Scientist: The starting design is a nanobody, numbered sequentially along its chain: QVQLQESGGGLVQAGGSLRLSCAKSGRRFIILAVGWFRQAPGKEREFVAAINLIDGTTNYADSVKGRFTILRDKGMNTAYLQMNSLEPEDTAVYYCAARTRFEDDPRAMDFWGQGTQVTVSS

Its target is a laminin G-like domain of mouse perlecan, the basement membrane heparan sulfate proteoglycan: QYGAYFYDNGFLGLPGNSFSRSLPEVPETIEFEVRTSTADGLLLWQGVVREASRSKDFISLGLQDGHLVFSYQLGSGEARLVSGDPINDGEWHRITALREGQRGSIQVDGEDLVTGRSPGPNVAVNTKDIIYIGGAPDVATLTRGKFSSGITGCIKNLVLHTARPGAPPPQPLDLQHRAQAGANTRPC

Modelled complex:
Amino acid sequence: QYGAYFYDNGFLGLPGNSFSRSLPEVPETIEFEVRTSTADGLLLWQGVVREASRSKDFISLGLQDGHLVFSYQLGSGEARLVSGDPINDGEWHRITALREGQRGSIQVDGEDLVTGRSPGPNVAVNTKDIIYIGGAPDVATLTRGKFSSGITGCIKNLVLHTARPGAPPPQPLDLQHRAQAGANTRPC
Amino acid sequence: QVQLQESGGGLVQAGGSLRLSCAKSGRRFIILAVGWFRQAPGKEREFVAAINLIDGTTNYADSVKGRFTILRDKGMNTAYLQMNSLEPEDTAVYYCAARTRFEDDPRAMDFWGQGTQVTVSS
């Protein structure tokens, strides 16, 4: 329920409003544990890069050559943060990604702090699109080729949190009850 | 919420050394800076030392420079405070503090520990 194993281009889709974005530059946190041997694959995506739309905004976590990559586009250029070590060794790793306006950071297992900043003046992600986890129905099209597939492996204890005044403490999501779409998953 | 717990305080004779540690719980946030502050009876809390975990830059209060060293704790993503050549005026409750927000002021902190007593006798 709090963990899903993804296989054969599996994915879950969570409601797009899982981040509260009524205030600009409020810190957003994505945290989860992952176990996979996949070298290249999408872990999380929110945003639509539609051919008929000028919107470029997205937030992304994925694996490229086994390294965790946190990327986001706020409309004026992309930030890209890459972990120092690969994490696709088949062991559990805890991933924390934080964005505060243009500035972001990632940690793996409480170590390897990496920070970055998107260029230009834009500070907000303007998307309410479904949040895909583990993959998507058509990853290559959704991500315009930044990823070609999802992962094979487990994601558990997913937290999506906006640190606004009065916000409840961050809690892992019940993926079974929160998901509004999905394919090719099982509990892990 | 980030919760911080100090340890390593105690009683020490002047000229001695102590090492203060800071344990962090609530690993859902990324710590960007760690600091140590102290408060003697009847005085305002004062800055002692801080480290920026992004680039490793350290800052010290003039009264402790050369005697105290702030060091990263990579395992806990916090910091230790090594206190050497202790003097009676170093007697205070010492607080670990952390920042989870991006901020240019190296002394700005968001979360505070409960404090640990350090007493330096003559």

How does the design sit?

Colleague: Every structure and binding outcome here is computed rather than measured. The nanobody lies across the target's strands. In CDR1, Arg27 sits near target Arg94, Arg28 pairs with target Glu31, Ile30 rests on the strands, and Leu32 meets target Leu113. CDR2's Ile54 touches target Thr115, while CDR3's Arg101 and Phe102 gather around target Glu100.

Scientist: What is the predicted consequence of Arg101Val?

Colleague: Reduced binding. The parent's arginine lies against target Pro27 and forms a salt bridge with Glu100. Valine is short and uncharged, so it cannot make that bridge, and the mutant has no reliable placement.

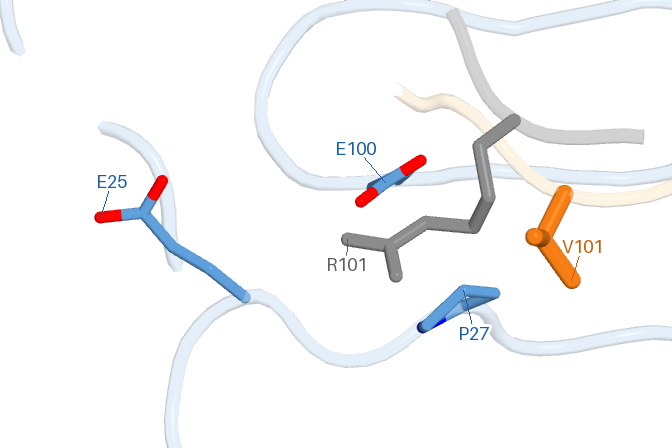
Arg101Val near target Glu25, Pro27 and Glu100, with the old side chain gray, the new orange and target residues blue. Only one of the repeated predictions is pictured each time, with dashes for its possible hydrogen bonds; the text follows the consensus of the predictions, so the two can differ.

Scientist: Is binding predicted to survive Phe102Val intact?

Colleague: No, it weakens. Phenylalanine covers target Leu98, Glu100, Arg103 and Gly104, and hydrogen-bonds to Glu100 through backbone. With valine the docking becomes uncertain, suggesting that this patch needs a broader side chain.

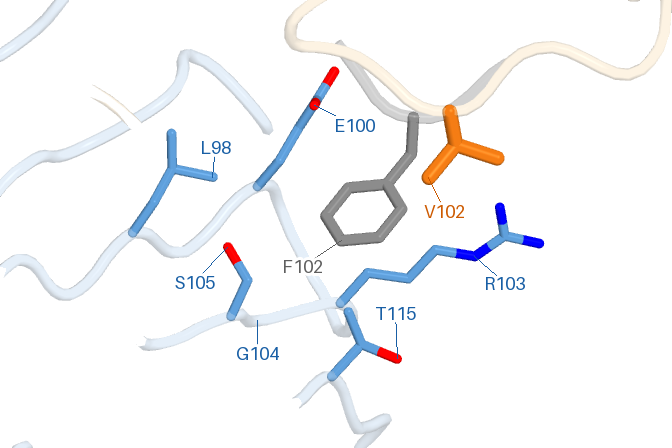
Phe102Val laid onto the parent's pose, near target Leu98, Glu100, Arg103 and Gly104.

Scientist: Is Gly56Lys with Asp110Ser predicted to be beneficial, detrimental or neutral?

Colleague: Strongly beneficial, and this mutant becomes the parent. Neither original residue holds a steady contact. Lys56 in CDR2 now forms a salt bridge with target Asp112, while Ser110 in CDR3 stays unengaged. Binder Ile30 gains target Ala97 and Leu98, though binder Leu32 leaves Leu113. The charge pair is a plausible cause, but the substitutions come together.

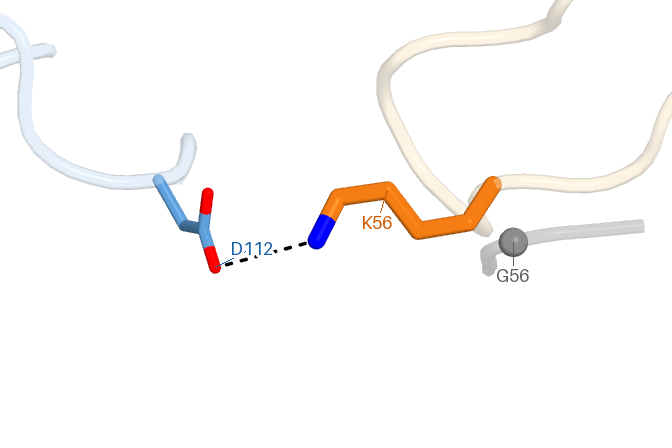
Gly56Lys beside target Asp112.

Scientist: How is Arg28Gly with Phe29Leu expected to affect binding?

Colleague: It enhances it, and both carry forward. Arg28's salt bridge to target Glu31 gives way to a backbone hydrogen bond, and binder Arg27 now pairs with Glu31 and reaches Pro172. Phe29 leans on target Pro170, whereas leucine only grazes Thr29, Glu31 and Thr96. Glycine may let the loop settle closer, though neither substitution is isolated.

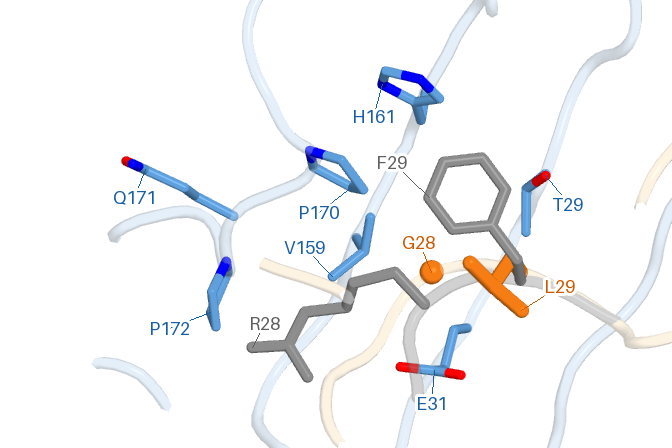
Arg28Gly and Phe29Leu near target Thr29, Glu31, Val159 and Pro170.

Scientist: Does predicted binding withstand Arg27Asn with Leu32Thr?

Colleague: No, it weakens sharply. Asparagine hydrogen-bonds to target Arg94 but gives up arginine's Glu31 bridge and Pro172 contact. Threonine only brushes target Leu98, where leucine sits snugly. Either loss could matter.

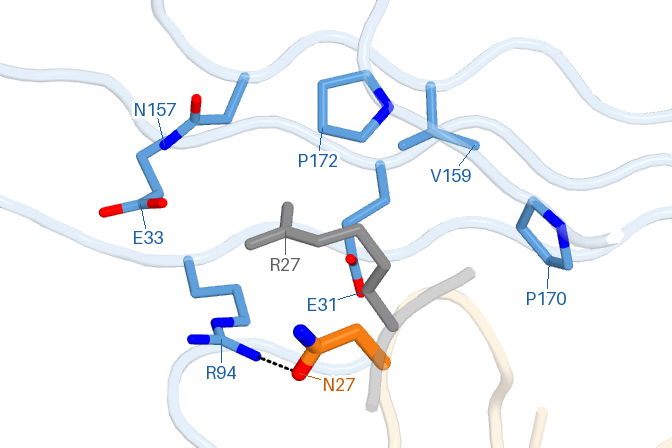
Arg27Asn near target Glu31, Arg94 and Pro172.

Scientist: Which label do the predictions give Gly28His?

Colleague: Detrimental. Histidine rests against target Glu31, replacing glycine's backbone hydrogen bond, and binder Arg27 loses Pro172. A side chain here probably hinders the backbone's close approach.

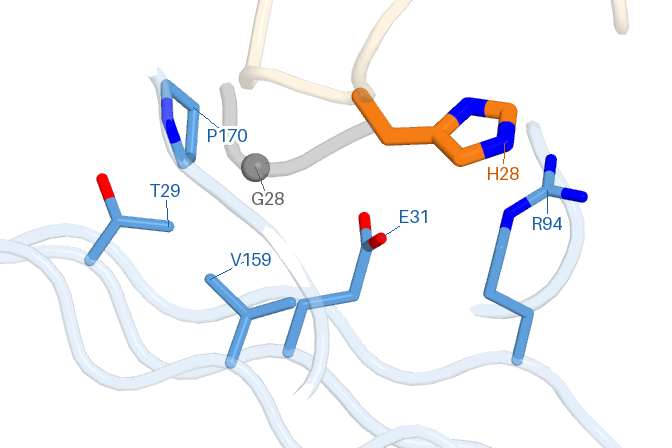
Gly28His near target Thr29, Glu31 and Val159.

Scientist: What is the modelled effect of Ile54Asn?

Colleague: Greatly reduced binding. Asparagine keeps isoleucine's contact with target Thr115 and even adds a hydrogen bond. However, binder Ile30 loses target Ala97 and Leu113, and binder Arg27 loses Pro172. The new bond may come at the cost of CDR1's fit.

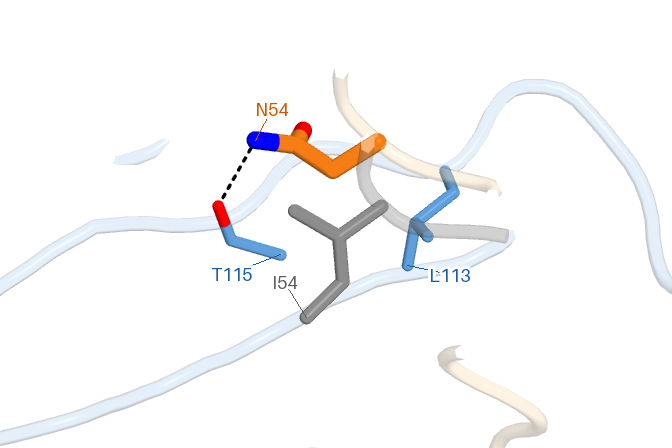
Ile54Asn beside target Leu113 and Thr115.

Scientist: Is binding expected to hold with Leu32Gly and Leu53Ile?

Colleague: No, it falls steeply. In the parent, Leu32 contacts target Leu98 and Leu53 skims target Leu113. The mutant finds no dependable docking. Glycine removes a hydrophobic side chain and may loosen CDR1, but the changed branching at 53 could also contribute.

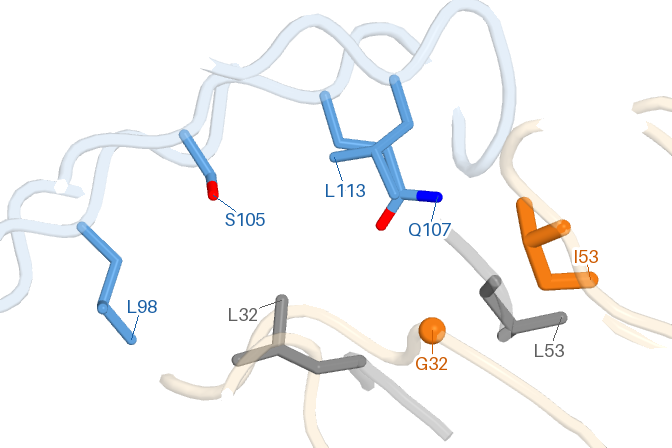
Leu32Gly and Leu53Ile near target Leu98 and Leu113.

Scientist: How would you label the prediction for Ile30Asp?

Colleague: Strongly detrimental. Isoleucine nestles among target Thr96, Ala97, Leu98, Ser105, Ile106 and Leu113. With aspartate, no convincing complex emerges. Burying a charge on this largely nonpolar patch probably costs too much lost hydration.

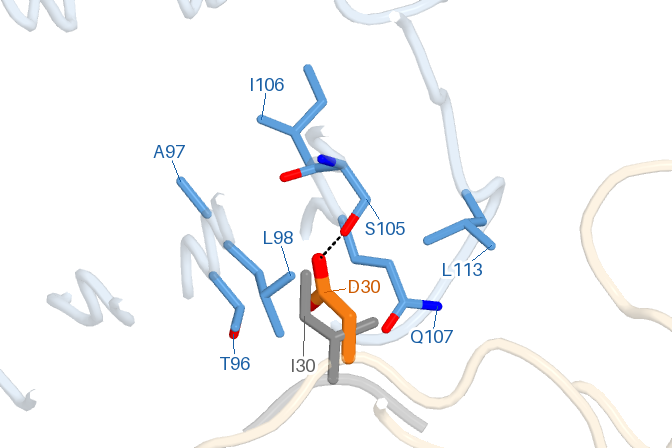
Ile30Asp near target Thr96, Ala97, Leu98, Ser105, Ile106 and Leu113.

Scientist: Summarise the prediction for Ile30Val with Ile31Phe.

Colleague: Reduced binding. Valine retains only target Thr96 and Leu98 from isoleucine's patch, and phenylalanine, like Ile31, hardly reaches target Leu113. Framework Arg72 and Lys74 gain contacts with target Gly110 and Asp112, respectively. Thinner packing at 30 is the likelier culprit, though the pair leaves that open.

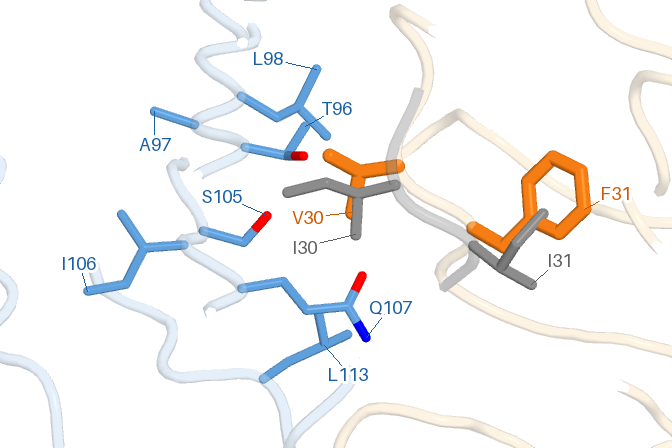
Ile30Val and Ile31Phe near target Thr96, Leu98, Ile106 and Leu113.

Scientist: Does modelled binding survive Arg27Tyr with Leu32Ala?

Colleague: No, it weakens greatly. Tyrosine spreads over target Glu31, Arg94, Val159, Pro170 and Pro172 but cannot form arginine's salt bridge. Alanine loses target Leu98 and merely grazes Leu113. The nanobody shifts, pulling its Ile54 off Thr115 and its Arg101 off Pro27, so broader local contact accompanies a poorer overall fit.

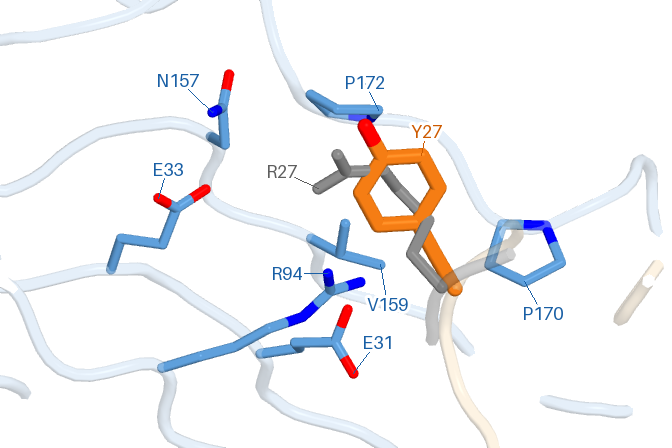
Arg27Tyr near target Glu31, Arg94, Val159, Pro170 and Pro172.

Scientist: Is Gly28Ile with Ile30Asp expected to help, harm or do neither?

Colleague: Harm, severely. The parent's backbone bond to target Glu31 and its packing around Leu98 give way to an unresolved placement. Ile30Asp is similarly damaging alone, so this says little about isoleucine at 28.

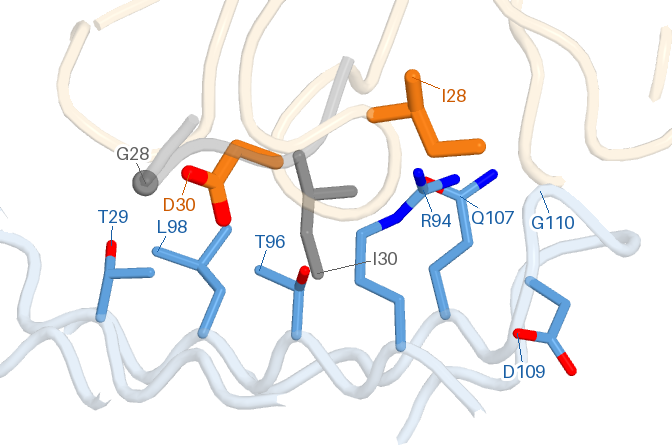
Gly28Ile and Ile30Asp laid onto the parent's pose, near target Thr29, Thr96, Leu98 and Gln107.

Scientist: What consequence is predicted for Leu29Tyr?

Colleague: Enhanced binding, making this the new parent. Leucine has only glancing contacts, whereas tyrosine lies against target His161 and Pro170 and hydrogen-bonds to His161. A ring with a polar tip seems well matched to a proline beside a histidine.

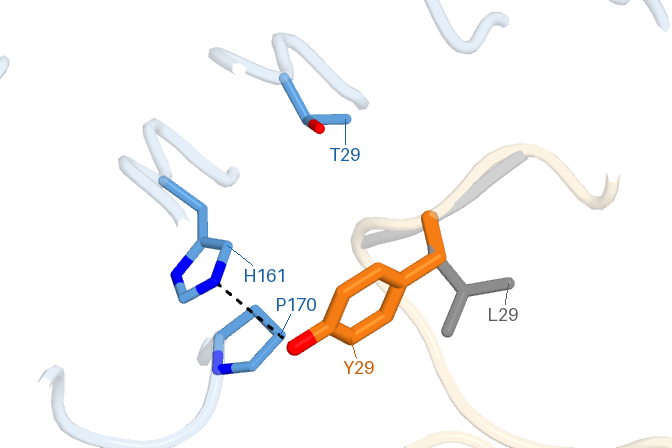
Leu29Tyr near target Thr29, His161 and Pro170.

Scientist: Is binding predicted to stay intact with Gly28Ile and Ile31Val?

Colleague: No, it drops sharply. Gly28's backbone bonds to target Thr29 and Glu31 disappear. Isoleucine instead contacts Thr29, Val159, His161 and Pro170, and binder Tyr29 loses its hold on the last two. Position 31 stays marginal at target Leu113. Competition for tyrosine's site is the likely explanation, although Ile31Val may contribute.

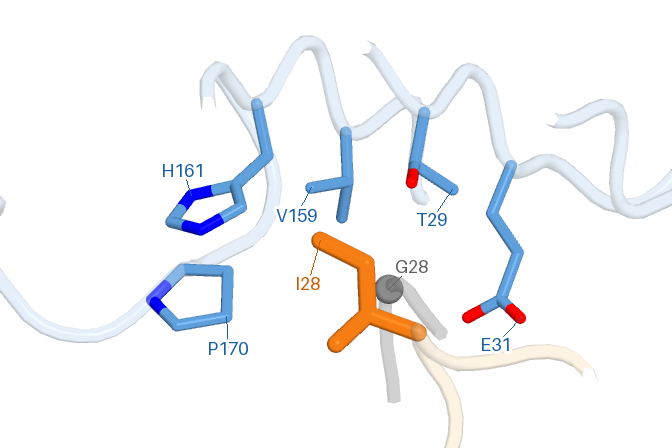
Gly28Ile near target Thr29, Glu31, Val159, His161 and Pro170.

Scientist: And the predicted label for Ile54Thr?

Colleague: Neutral, so the parent stays. Isoleucine's contact with target Thr115 becomes a light touch on Leu113 and Thr115. Threonine shares isoleucine's branching near the backbone, which asparagine lacks, so shape may matter more here than hydrophobicity.

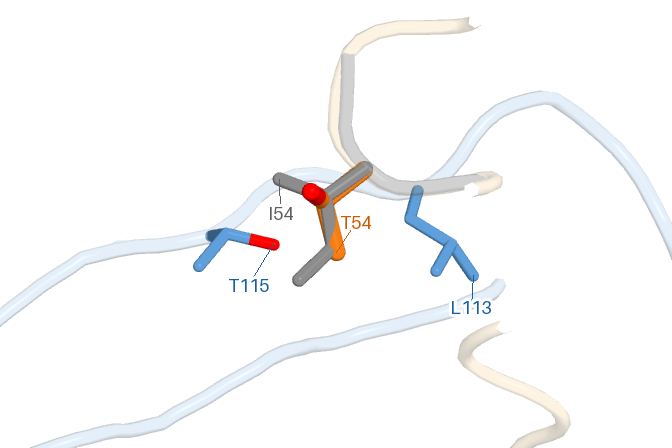
Ile54Thr beside target Leu113 and Thr115.

Scientist: What does Arg27Lys do to predicted binding?

Colleague: It leaves it essentially unaltered, and arginine stays. Lysine keeps target Pro172 but loses both the Glu31 bridge and the close approach to positively charged Arg94. Lost attraction and relieved repulsion may cancel, so the bridge itself appears dispensable.

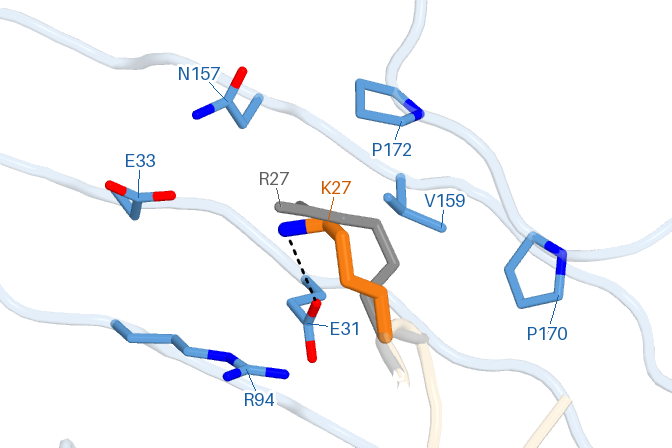
Arg27Lys near target Glu31, Arg94 and Pro172.

Scientist: Is binding expected to survive Leu32Thr alone?

Colleague: Yes, about intact, though the substitution is not adopted. Leucine's packing against target Leu98 becomes faint contact with Leu98 and Leu113, and binder Tyr29 loses its His161 hydrogen bond. This tolerance points to Arg27Asn as the main liability in the earlier pair, though the parent has since changed.

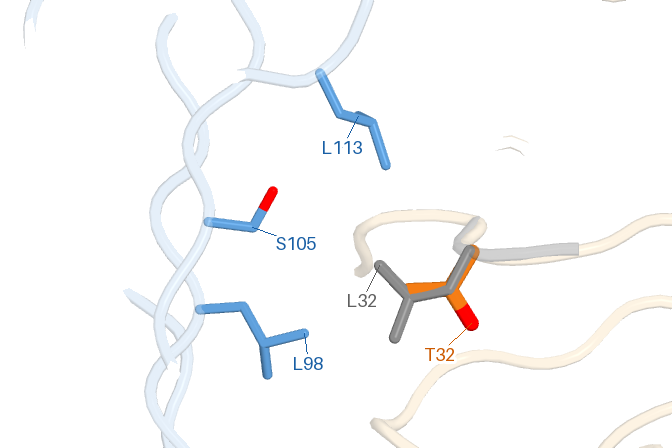
Leu32Thr near target Leu98, Ser105 and Leu113.

Scientist: Which design is best overall?

Colleague: The one carrying Arg28Gly, Phe29Tyr, Gly56Lys and Asp110Ser, confidently modelled and predicted to bind far better than the start: QVQLQESGGGLVQAGGSLRLSCAKSGRGYIILAVGWFRQAPGKEREFVAAINLIDKTTNYADSVKGRFTILRDKGMNTAYLQMNSLEPEDTAVYYCAARTRFEDDPRAMSFWGQGTQVTVSS

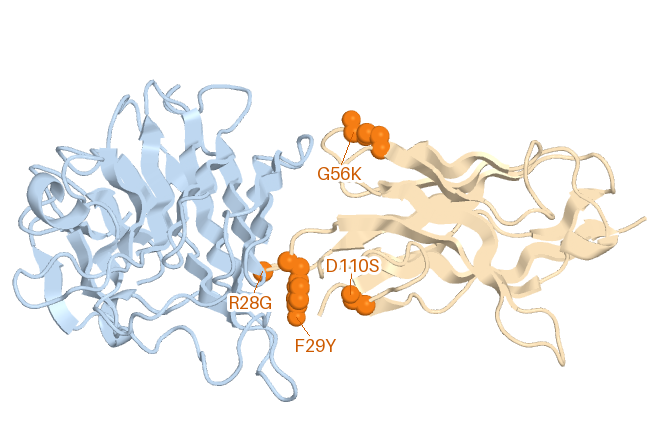
The final complex, with the target pale blue, the binder pale orange and side chains differing from the start as orange spheres.

Scientist: So what does this target want from a binder?

Colleague: The predictions favor isoleucine at binder position 30, filling the patch around target Leu98, with Arg101 and Phe102 holding the Glu100 region. They favor glycine at 28, letting the backbone meet target Thr29 and Glu31, and tyrosine at 29 against His161 and Pro170. A long, positive side chain suits 27, and lysine at 56 complements target Asp112, although its benefit is only seen alongside Asp110Ser. Positions 32 and 54 each accept threonine.

They disfavor negative charge at 30, bulk at 28, asparagine at 54 and valine at 101 or 102. Uncharged replacements at 27 and very small residues at 32 also look risky, though they appear only in pairs. An added contact is a poor bargain when it unseats neighboring ones.